Student: The target is a GAF domain-containing protein from Sphingomonas.

Target sequence: MAALESYGILDTPPEIDFDHFVRVASKHFKAPISTISLIDEQRQWFKARIGISLAETDREEAFCTHVVASGKTLIVHDAAVDGRFAFNPLVAAGPRIRFYAGAPLITPLKRCLGTLNVIVTVARPQWSGDDTSALEAMAAQVMVLLEKRRANLVIQRALDDRPNEASAAAARR

Starting minibinder: MEIVRYDESENITVYFIEDEDDGEQRIVVAFQDEDNPDLFELQVFEVDENGDFIFLYIVISDDVEEYLQ

Predicted starting complex, target first:
């Protein structure tokens, strides 16, 4: 899939605007861990993260592969007793995920790139429809940020490739 | 209306647009859908007095030339 590559986002340094979203999500949902997780063919890579030291995981370990496959928000109240996740290395060992809520990052052309998620290391039986709506709204805002970032990169490259430096300077103004 | 086209790649085109009457400048970035070659995501920007790009909106189009008219 070439869609994610067009964003020029994988393996880039942390950016404060993306880091802000995970801090807000962590605080709002009282979750010690939150990430902006992007899924490619081989891995889950975190554009932003709080409460977890991993920069990436294998794709097979990622909860959000289920979100990418369905295009729908995933709520797991206790991963330790969920047949899909009970033997997952991220559940059996660090970070020892128990609760997961991940909302999809949906492009305008209806492709899912990954998630904005919150994670708790103990089971959480309570999660309302309002909580889902709030997380999905935050994910939509992250997706707008990704879209604007992609377009800005493309515009800058177009300006840099033009032969007239005056045109590039004008566009920057 | 004057339009300058730049093909950044096979699937991505940038249109630099200037209104001949008032000199207003817009930029449209067209991202072609990888599965349906007739379908495009268009991101539209205005260029302000400082030369900064102001994001306006995103629209889906199946006829970029008609959209630009």
């Amino acid at each position: 899939m070439a869609a994610l590559e067009s964003y020029g986002i994988l393996d880039t340094p942390p950016e404060i605007d993306f880091d802000h979203f995970v801090r807000v999500a962590s605080k709002h949902f009282k979750a010690p861990i939150s990430t902006i997780s992007l899924i490619d063919e081989q891995r889950q890579w975190f554009k932003a993260r709080i409460g977890i030291s991993l920069a990436e995981t294998d794709r097979e370990e990622a909860f959000c592969t289920h979100v990418v496959a369905s295009g729908k928000t995933l709520i797991v109240h206790d991963a330790a007793v969920d047949g899909r996740f009970a033997f997952n290395p991220l559940v059996a060992a660090g970070p020892r995920i128990r609760f997961y809520a991940g909302a999809p990052l949906i492009t305008p052309l209806k492709r899912c790139l990954g998630t904005l998620n919150v994670i708790v290391t103990v089971a959480r039986p309570q999660w309302s429809g309002d909580d889902t709506s709030a997380l999905e709204a935050m994910a939509a805002q992250v997706m707008v940020l990704l879209e604007k970032r992609r377009a800005n990169l493309v515009i800058q490259r177009a300006l840099d490739d033009r032969p007239n430096e005056a045109s590039a300077a004008a566009a920057r103004r | 209306m004057e339009i300058v086209r730049y093909d950044e790649s096979e699937n991505i085109t940038v249109y630099f647009i200037e209104d001949e009457d008032d000199g207003e400048q817009r930029i449209v970035v067209a991202f072609q859908d990888e599965d349906n070659p007739d379908l495009f995501e268009l991101q539209v920007f205005e260029v302000d007095e400082n030369g900064d790009f102001i994001f306006l909106y995103i629209v889906i189009s199946d006829d970029v030339e008609e959209y630009l008219q």

All structures and outcomes here are computed, not measured.

What do the binder swaps Asp7Gln and Glu20Asp do?

Tutor: Neither Asp7, on the first strand, nor Glu20, in a loop, steadily touches the target. The variant ranks about the same as the start, which remains the working design. The new residues make no lasting contact either.

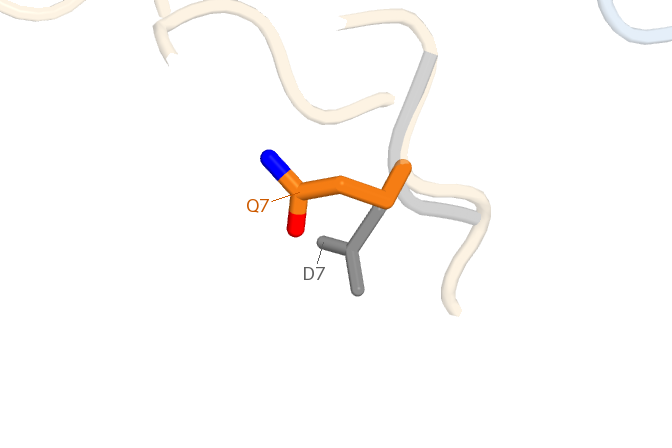
Asp7Gln, with the old side chain gray and the new one orange; target residues, blue in close-ups, are too distant to appear. In every panel, a dashed line is a polar contact in that particular model; a bond that most other predictions lack is treated as absent in the text.

Student: What about Asp33Met with Asp35Arg?

Tutor: Both loop aspartates form salt bridges with the target's Arg111, and Asp33 also rests against its Leu109. The variant ranks far worse, with no reliable binding arrangement predicted. Removing both acids and adding a positive charge near Arg111 probably turns attraction into repulsion.

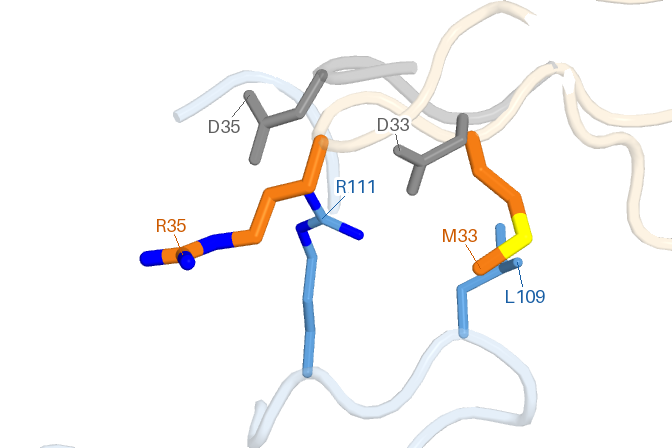
Asp33Met and Asp35Arg, overlaid on the earlier design's pose, with target Leu109 and Arg111.

Student: And Glu34Gln with Glu41Arg?

Tutor: Loop residue Glu34 hydrogen-bonds to the backbone of target Ala3. Glu41, on the fourth strand, lies against target Pro108 and Leu109 and pairs with Arg150, despite the like-charged Glu147 nearby. This variant underperforms badly in silico, and its placement is uncertain. Arg41 may repel Arg150, though either swap could contribute.

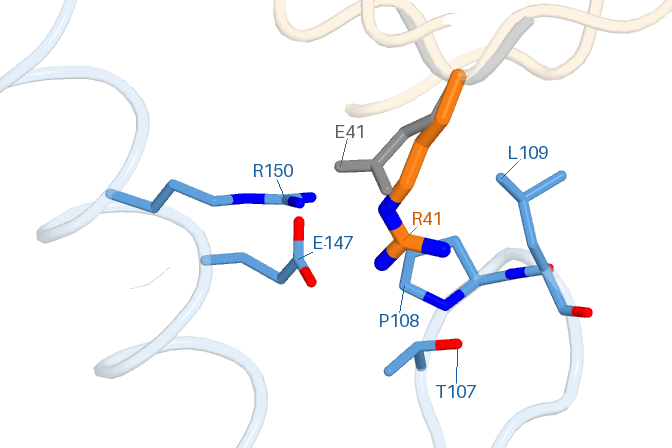
Glu41Arg, overlaid on the earlier design's pose, with target Pro108, Leu109, Glu147 and Arg150.

Student: Suppose Glu41Arg comes with Phe31Ile instead?

Tutor: Phe31, on the third strand, covers Arg150, Ala151 and Val154 of a target helix, while Glu41 pairs with that same arginine. The swaps are predicted to destabilize the complex severely, again leaving no trustworthy pose. Suspicion falls on the shared charge reversal, but losing the ring may also cost packing.

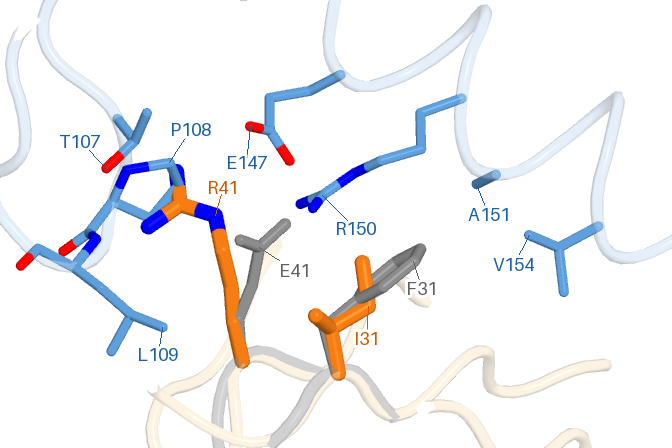
Phe31Ile and Glu41Arg, overlaid on the earlier design's pose, with target residues including Arg150, Ala151 and Val154.

Student: How do Asp35Thr and Asp52Glu fare?

Tutor: Asp35 pairs with target Arg111, and Asp52, on the fifth strand, has no steady partner. The ranking hardly moves, so neither is kept. Thr35 hydrogen-bonds to Arg111, and Glu52 stays unengaged. A neutral polar group seems sufficient at 35, at least with Asp33 present.

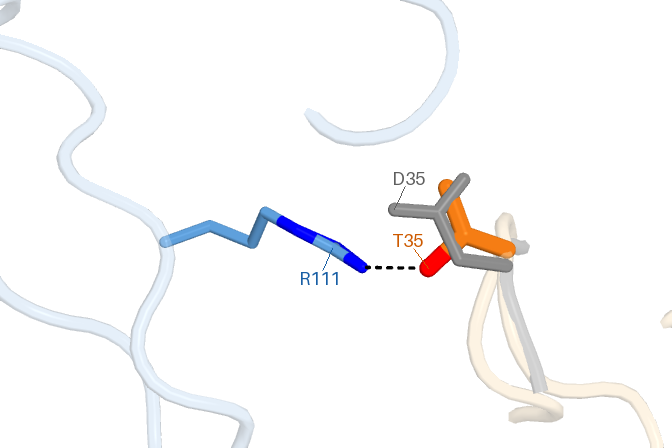
Asp35Thr with target Arg111.

Student: What does Glu20Asp do alone?

Tutor: Glu20 has no regular contact with the target, and this variant ranks level with the working design. Asp20 has none either, so its shorter reach probably matters little.

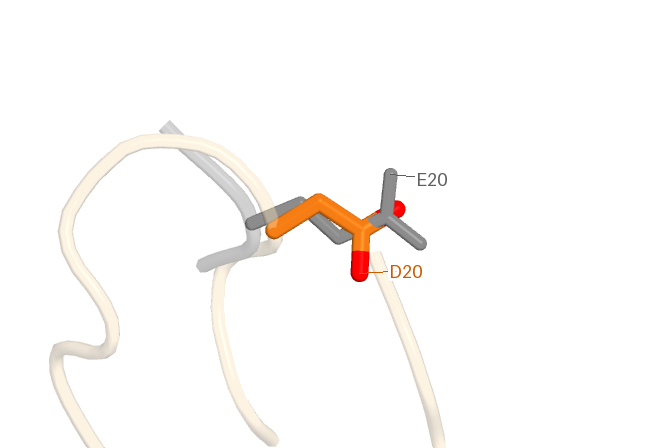
Glu20Asp, with no target residue near enough to draw.

Student: What happens with Glu41Gln and Gln43Phe?

Tutor: Glu41 bridges to target Arg150. Its strand neighbor Gln43 touches target Ala151 and Glu147, hydrogen-bonding to the latter's side chain and backbone. The variant ranks much worse. Gln41 keeps only Pro108, while Phe43 leans on Glu147 and Ala151 without hydrogen bonds. The lost salt bridge, the ring's bulk or both may be responsible.

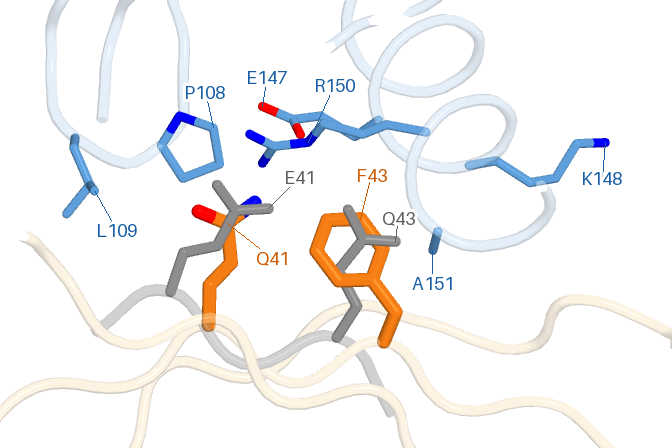
Glu41Gln and Gln43Phe with target residues including Glu147, Arg150 and Ala151.

Student: And the smaller side chains of Phe16Ala and Glu41Ser?

Tutor: Phe16, on the second strand, sits against target Ala158 and Leu159, and Glu41 spans Pro108, Leu109 and Arg150. The pair underperforms in silico. Ala16 loses steady contact, Ser41 retains only Leu109, and binder Val14 leaves target Ala158. Both replacements seem too short to do the old jobs.

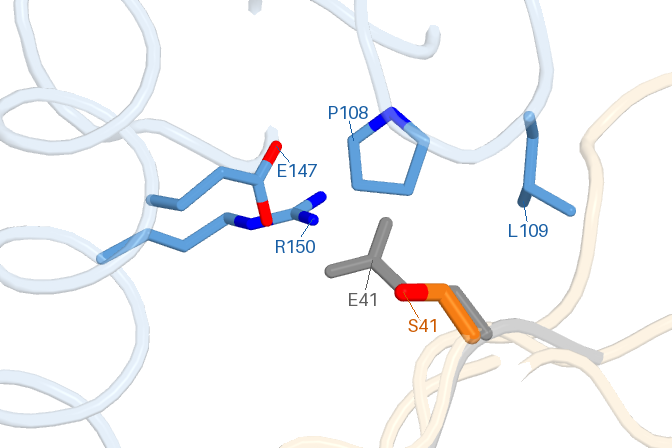
Glu41Ser with target Pro108, Leu109, Glu147 and Arg150.

Student: What about Val4Glu with Glu8Asp?

Tutor: Both lie on the first strand. Val4 has no steady target contact, while Glu8 touches target Val154 and pairs with Arg157. These swaps are predicted to stabilize the complex, and both enter the working design. Glu4 gains a salt bridge to target Arg162, and Asp8 preserves the old contacts. The added charge pair is a plausible cause, though neither swap appears alone.

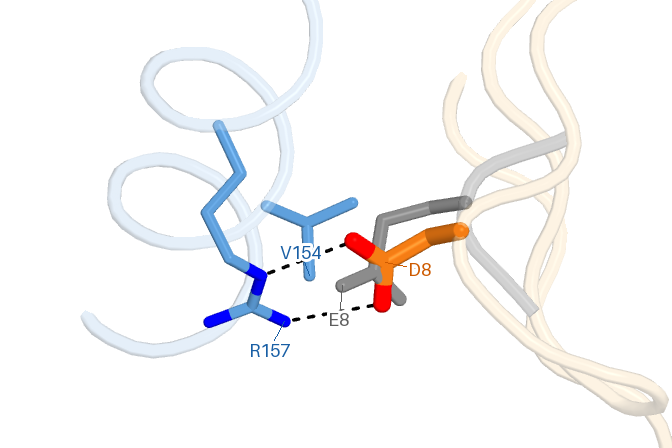
Glu8Asp with target Val154 and Arg157.

Student: Does Ile60Val change anything?

Tutor: Ile60, on the fifth strand, meets the target's loop at Pro108 and Leu109. The variant ranks better, so Val60 is carried forward. It touches the same residues, leaving the gain unexplained by contacts; perhaps the smaller side chain fits more easily.

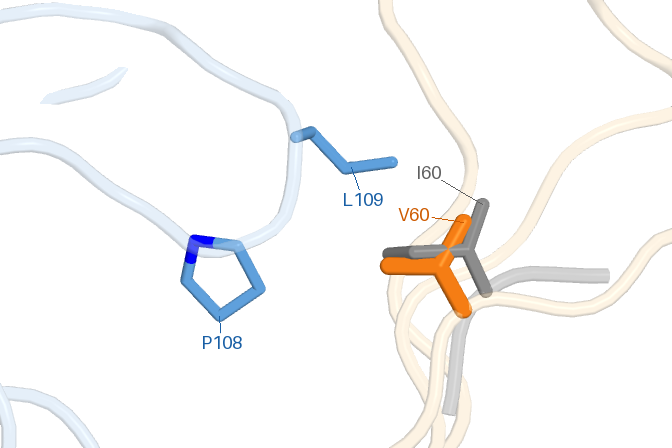
Ile60Val with target Pro108 and Leu109.

Student: How about Asp8Gln and Glu41Tyr?

Tutor: Asp8 and Glu41 form salt bridges with target Arg157 and Arg150, respectively. Replacing them is predicted to destabilize the complex greatly. Gln8 hydrogen-bonds to target Asp161 and the Ala158 backbone, and Tyr41 to Glu147, but binder Tyr6 loses its bond to Asp161 and its packing on Arg157 and Ala158. The new bonds apparently cannot repay these losses and the missing salt bridges.

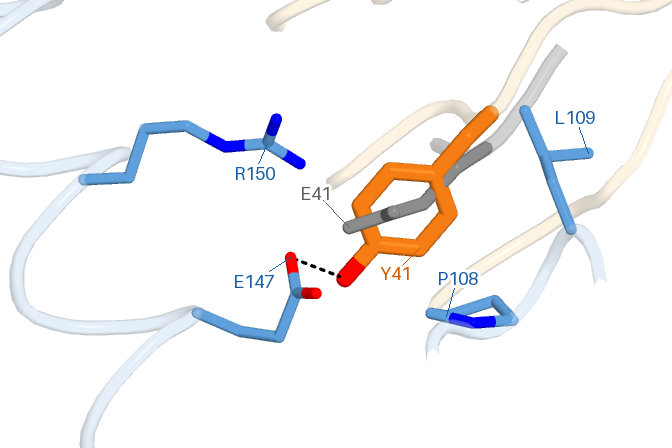
Glu41Tyr with target Pro108, Leu109, Glu147 and Arg150.

Student: And Glu18Asn?

Tutor: Glu18, on the second strand, has no persistent target partner. The variant performs about as well in silico and is not adopted. Asn18 finds no partner either, suggesting this charge is dispensable.

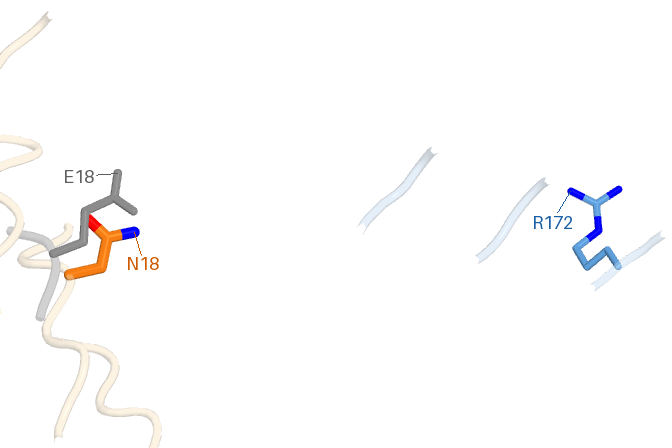
Glu18Asn with target Arg172.

Student: What does Phe53Ile do?

Tutor: Phe53, on the fifth strand, contacts target Ile155 and Leu159. Predicted stability is essentially unchanged, and Phe53 stays. Ile53 holds Ile155 but misses Leu159, and binder Val14 loses target Val154. A smaller hydrophobic residue seems adequate here.

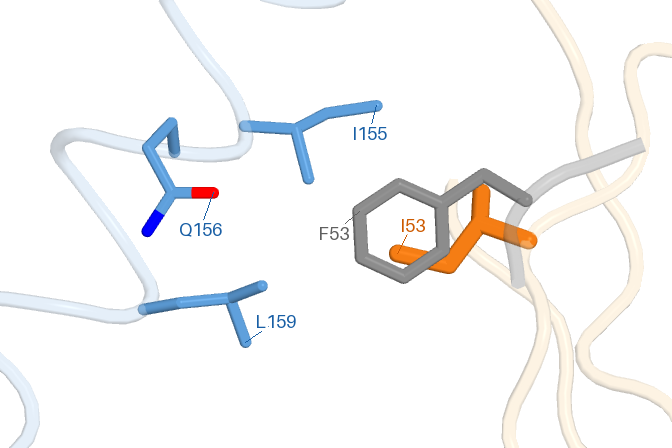
Phe53Ile with target Ile155, Gln156 and Leu159.

Student: What comes of Ile12Gln with Phe31Asp?

Tutor: Ile12, on the second strand, and Phe31 both lie against target Val154, with Phe31 also reaching Arg150 and Ala151. The result ranks far worse. Gln12 only grazes the target, and Asp31 forms a salt bridge with Arg150 but abandons Ala151 and Val154. Despite some added packing elsewhere, polar residues probably suit this hydrophobic patch poorly.

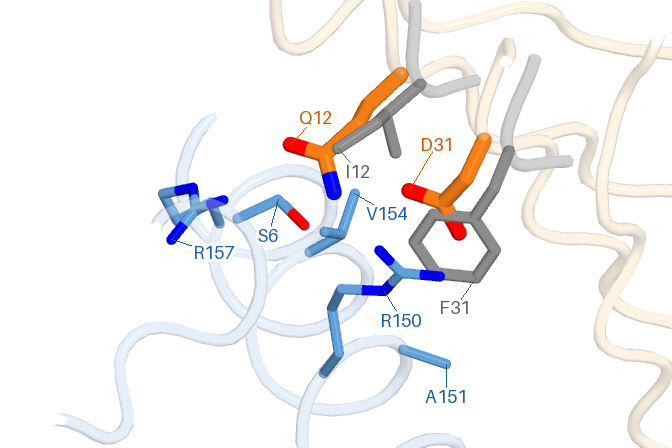
Ile12Gln and Phe31Asp with target residues including Arg150, Ala151 and Val154.

Student: And Ile12Leu with Glu41Met?

Tutor: Ile12 contacts target Val154, and Glu41 supplies the bridge to Arg150. This variant underperforms the working design in silico. Leu12 keeps Val154, while Met41 lies against Pro108, Leu109 and Glu147 without a salt bridge. Binder Val29 and Phe31 lose Val154 as Phe31 shifts toward target Ser6 and Leu109. The missing charge or the rearranged packing could explain it.

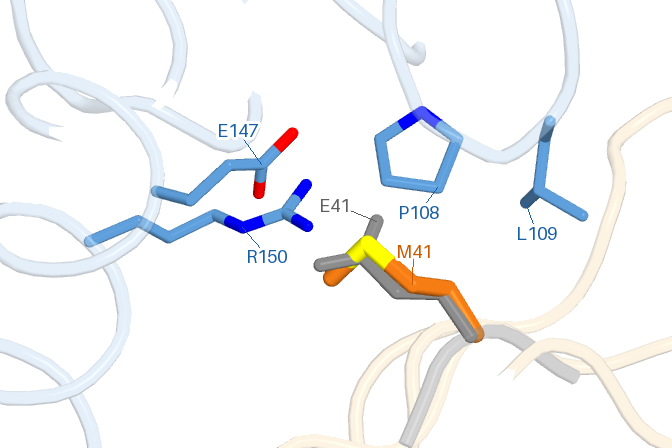
Glu41Met with target Pro108, Leu109, Glu147 and Arg150.

Student: How do Leu39Arg and Gln43Val turn out?

Tutor: Loop residue Leu39 rests on target Leu109, and Gln43 hydrogen-bonds to Glu147 and touches Ala151. The variant outperforms the working design in silico and replaces it. Arg39 just brushes Leu109, and Val43 contacts only Ala151. Binder Val29, Phe45 and Phe55 gain target Ala151, Asn152 and Val144, respectively, although Phe31 loses Ala151 and Glu34 its bond to Ala3. Compact valine may let the sheet settle against the helix, but Arg39 could share the credit.

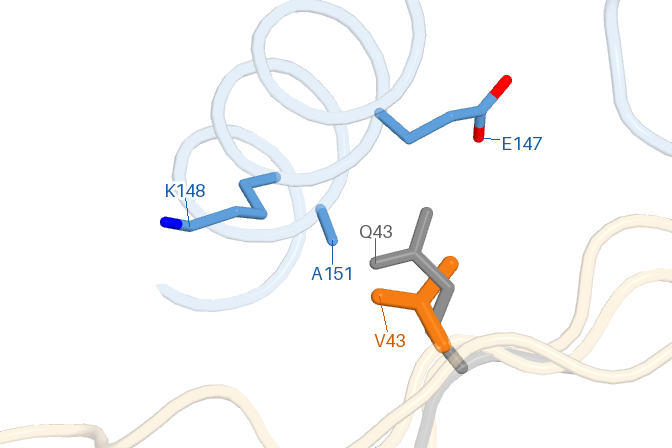
Gln43Val with target Glu147, Lys148 and Ala151.

Student: What about Phe16Asp with Glu41His?

Tutor: Phe16 now covers target Ala158, Leu159 and Arg162, and Glu41 still pairs with Arg150. The variant ranks much worse. Asp16 makes no steady contact, and binder Val14 loses target Val154 and Ala158. His41 hydrogen-bonds to Glu147 and Arg150, which probably cannot offset the lost salt bridge and hydrophobic cover.

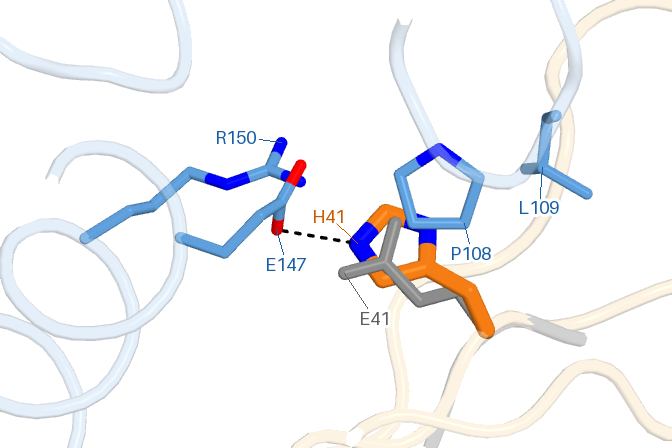
Glu41His with target Pro108, Leu109, Glu147 and Arg150.

Student: Which design comes out best overall?

Tutor: The one carrying Val4Glu, Glu8Asp, Leu39Arg, Gln43Val and Ile60Val. It ranks far better than the start, with a confidently predicted interface.

Final sequence: MEIERYDDSENITVYFIEDEDDGEQRIVVAFQDEDNPDRFELVVFEVDENGDFIFLYIVVSDDVEEYLQ

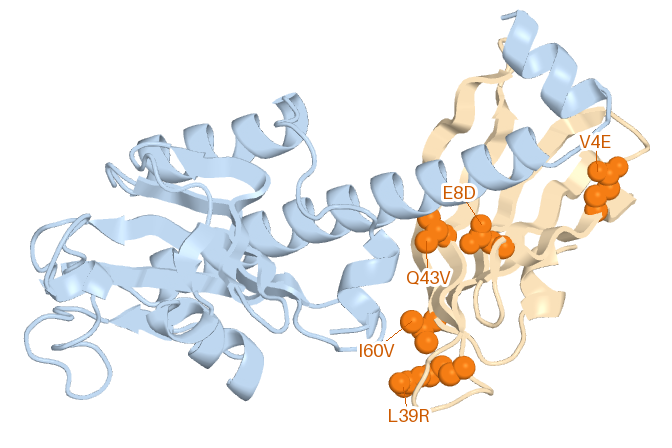
The final complex, with the target pale blue, the binder pale orange and side chains that differ from the start as orange spheres.

Student: So what does this target want from a binder?

Tutor: The predictions favor a hydrophobic sheet face against the target helix bearing Ala151, Val154, Ile155, Ala158 and Leu159. Binder Ile12, Val14, Phe16, Ile27, Val29, Phe31, Phe45 and Phe53 provide it, with Tyr6 hydrogen-bonding to target Asp161. Compact valine is favored at 60, against the target's Pro108 and Leu109, and possibly at 43. Position 53 tolerates isoleucine.

Around that face, they favor acids opposite the target's arginines: Glu4 with Arg162, Asp8 with Arg157, Asp33 and Asp35 with Arg111, and Glu41 with Arg150. Threonine also serves at 35. Every variant replacing Glu41 ranks worse, though each carries a second swap.

They disfavor positive charges facing those arginines, polar residues at 12 and 31, and small or acidic ones at 16, all on the evidence of paired swaps. Extra hydrogen bonds do not appear to compensate for lost salt bridges and hydrophobic packing.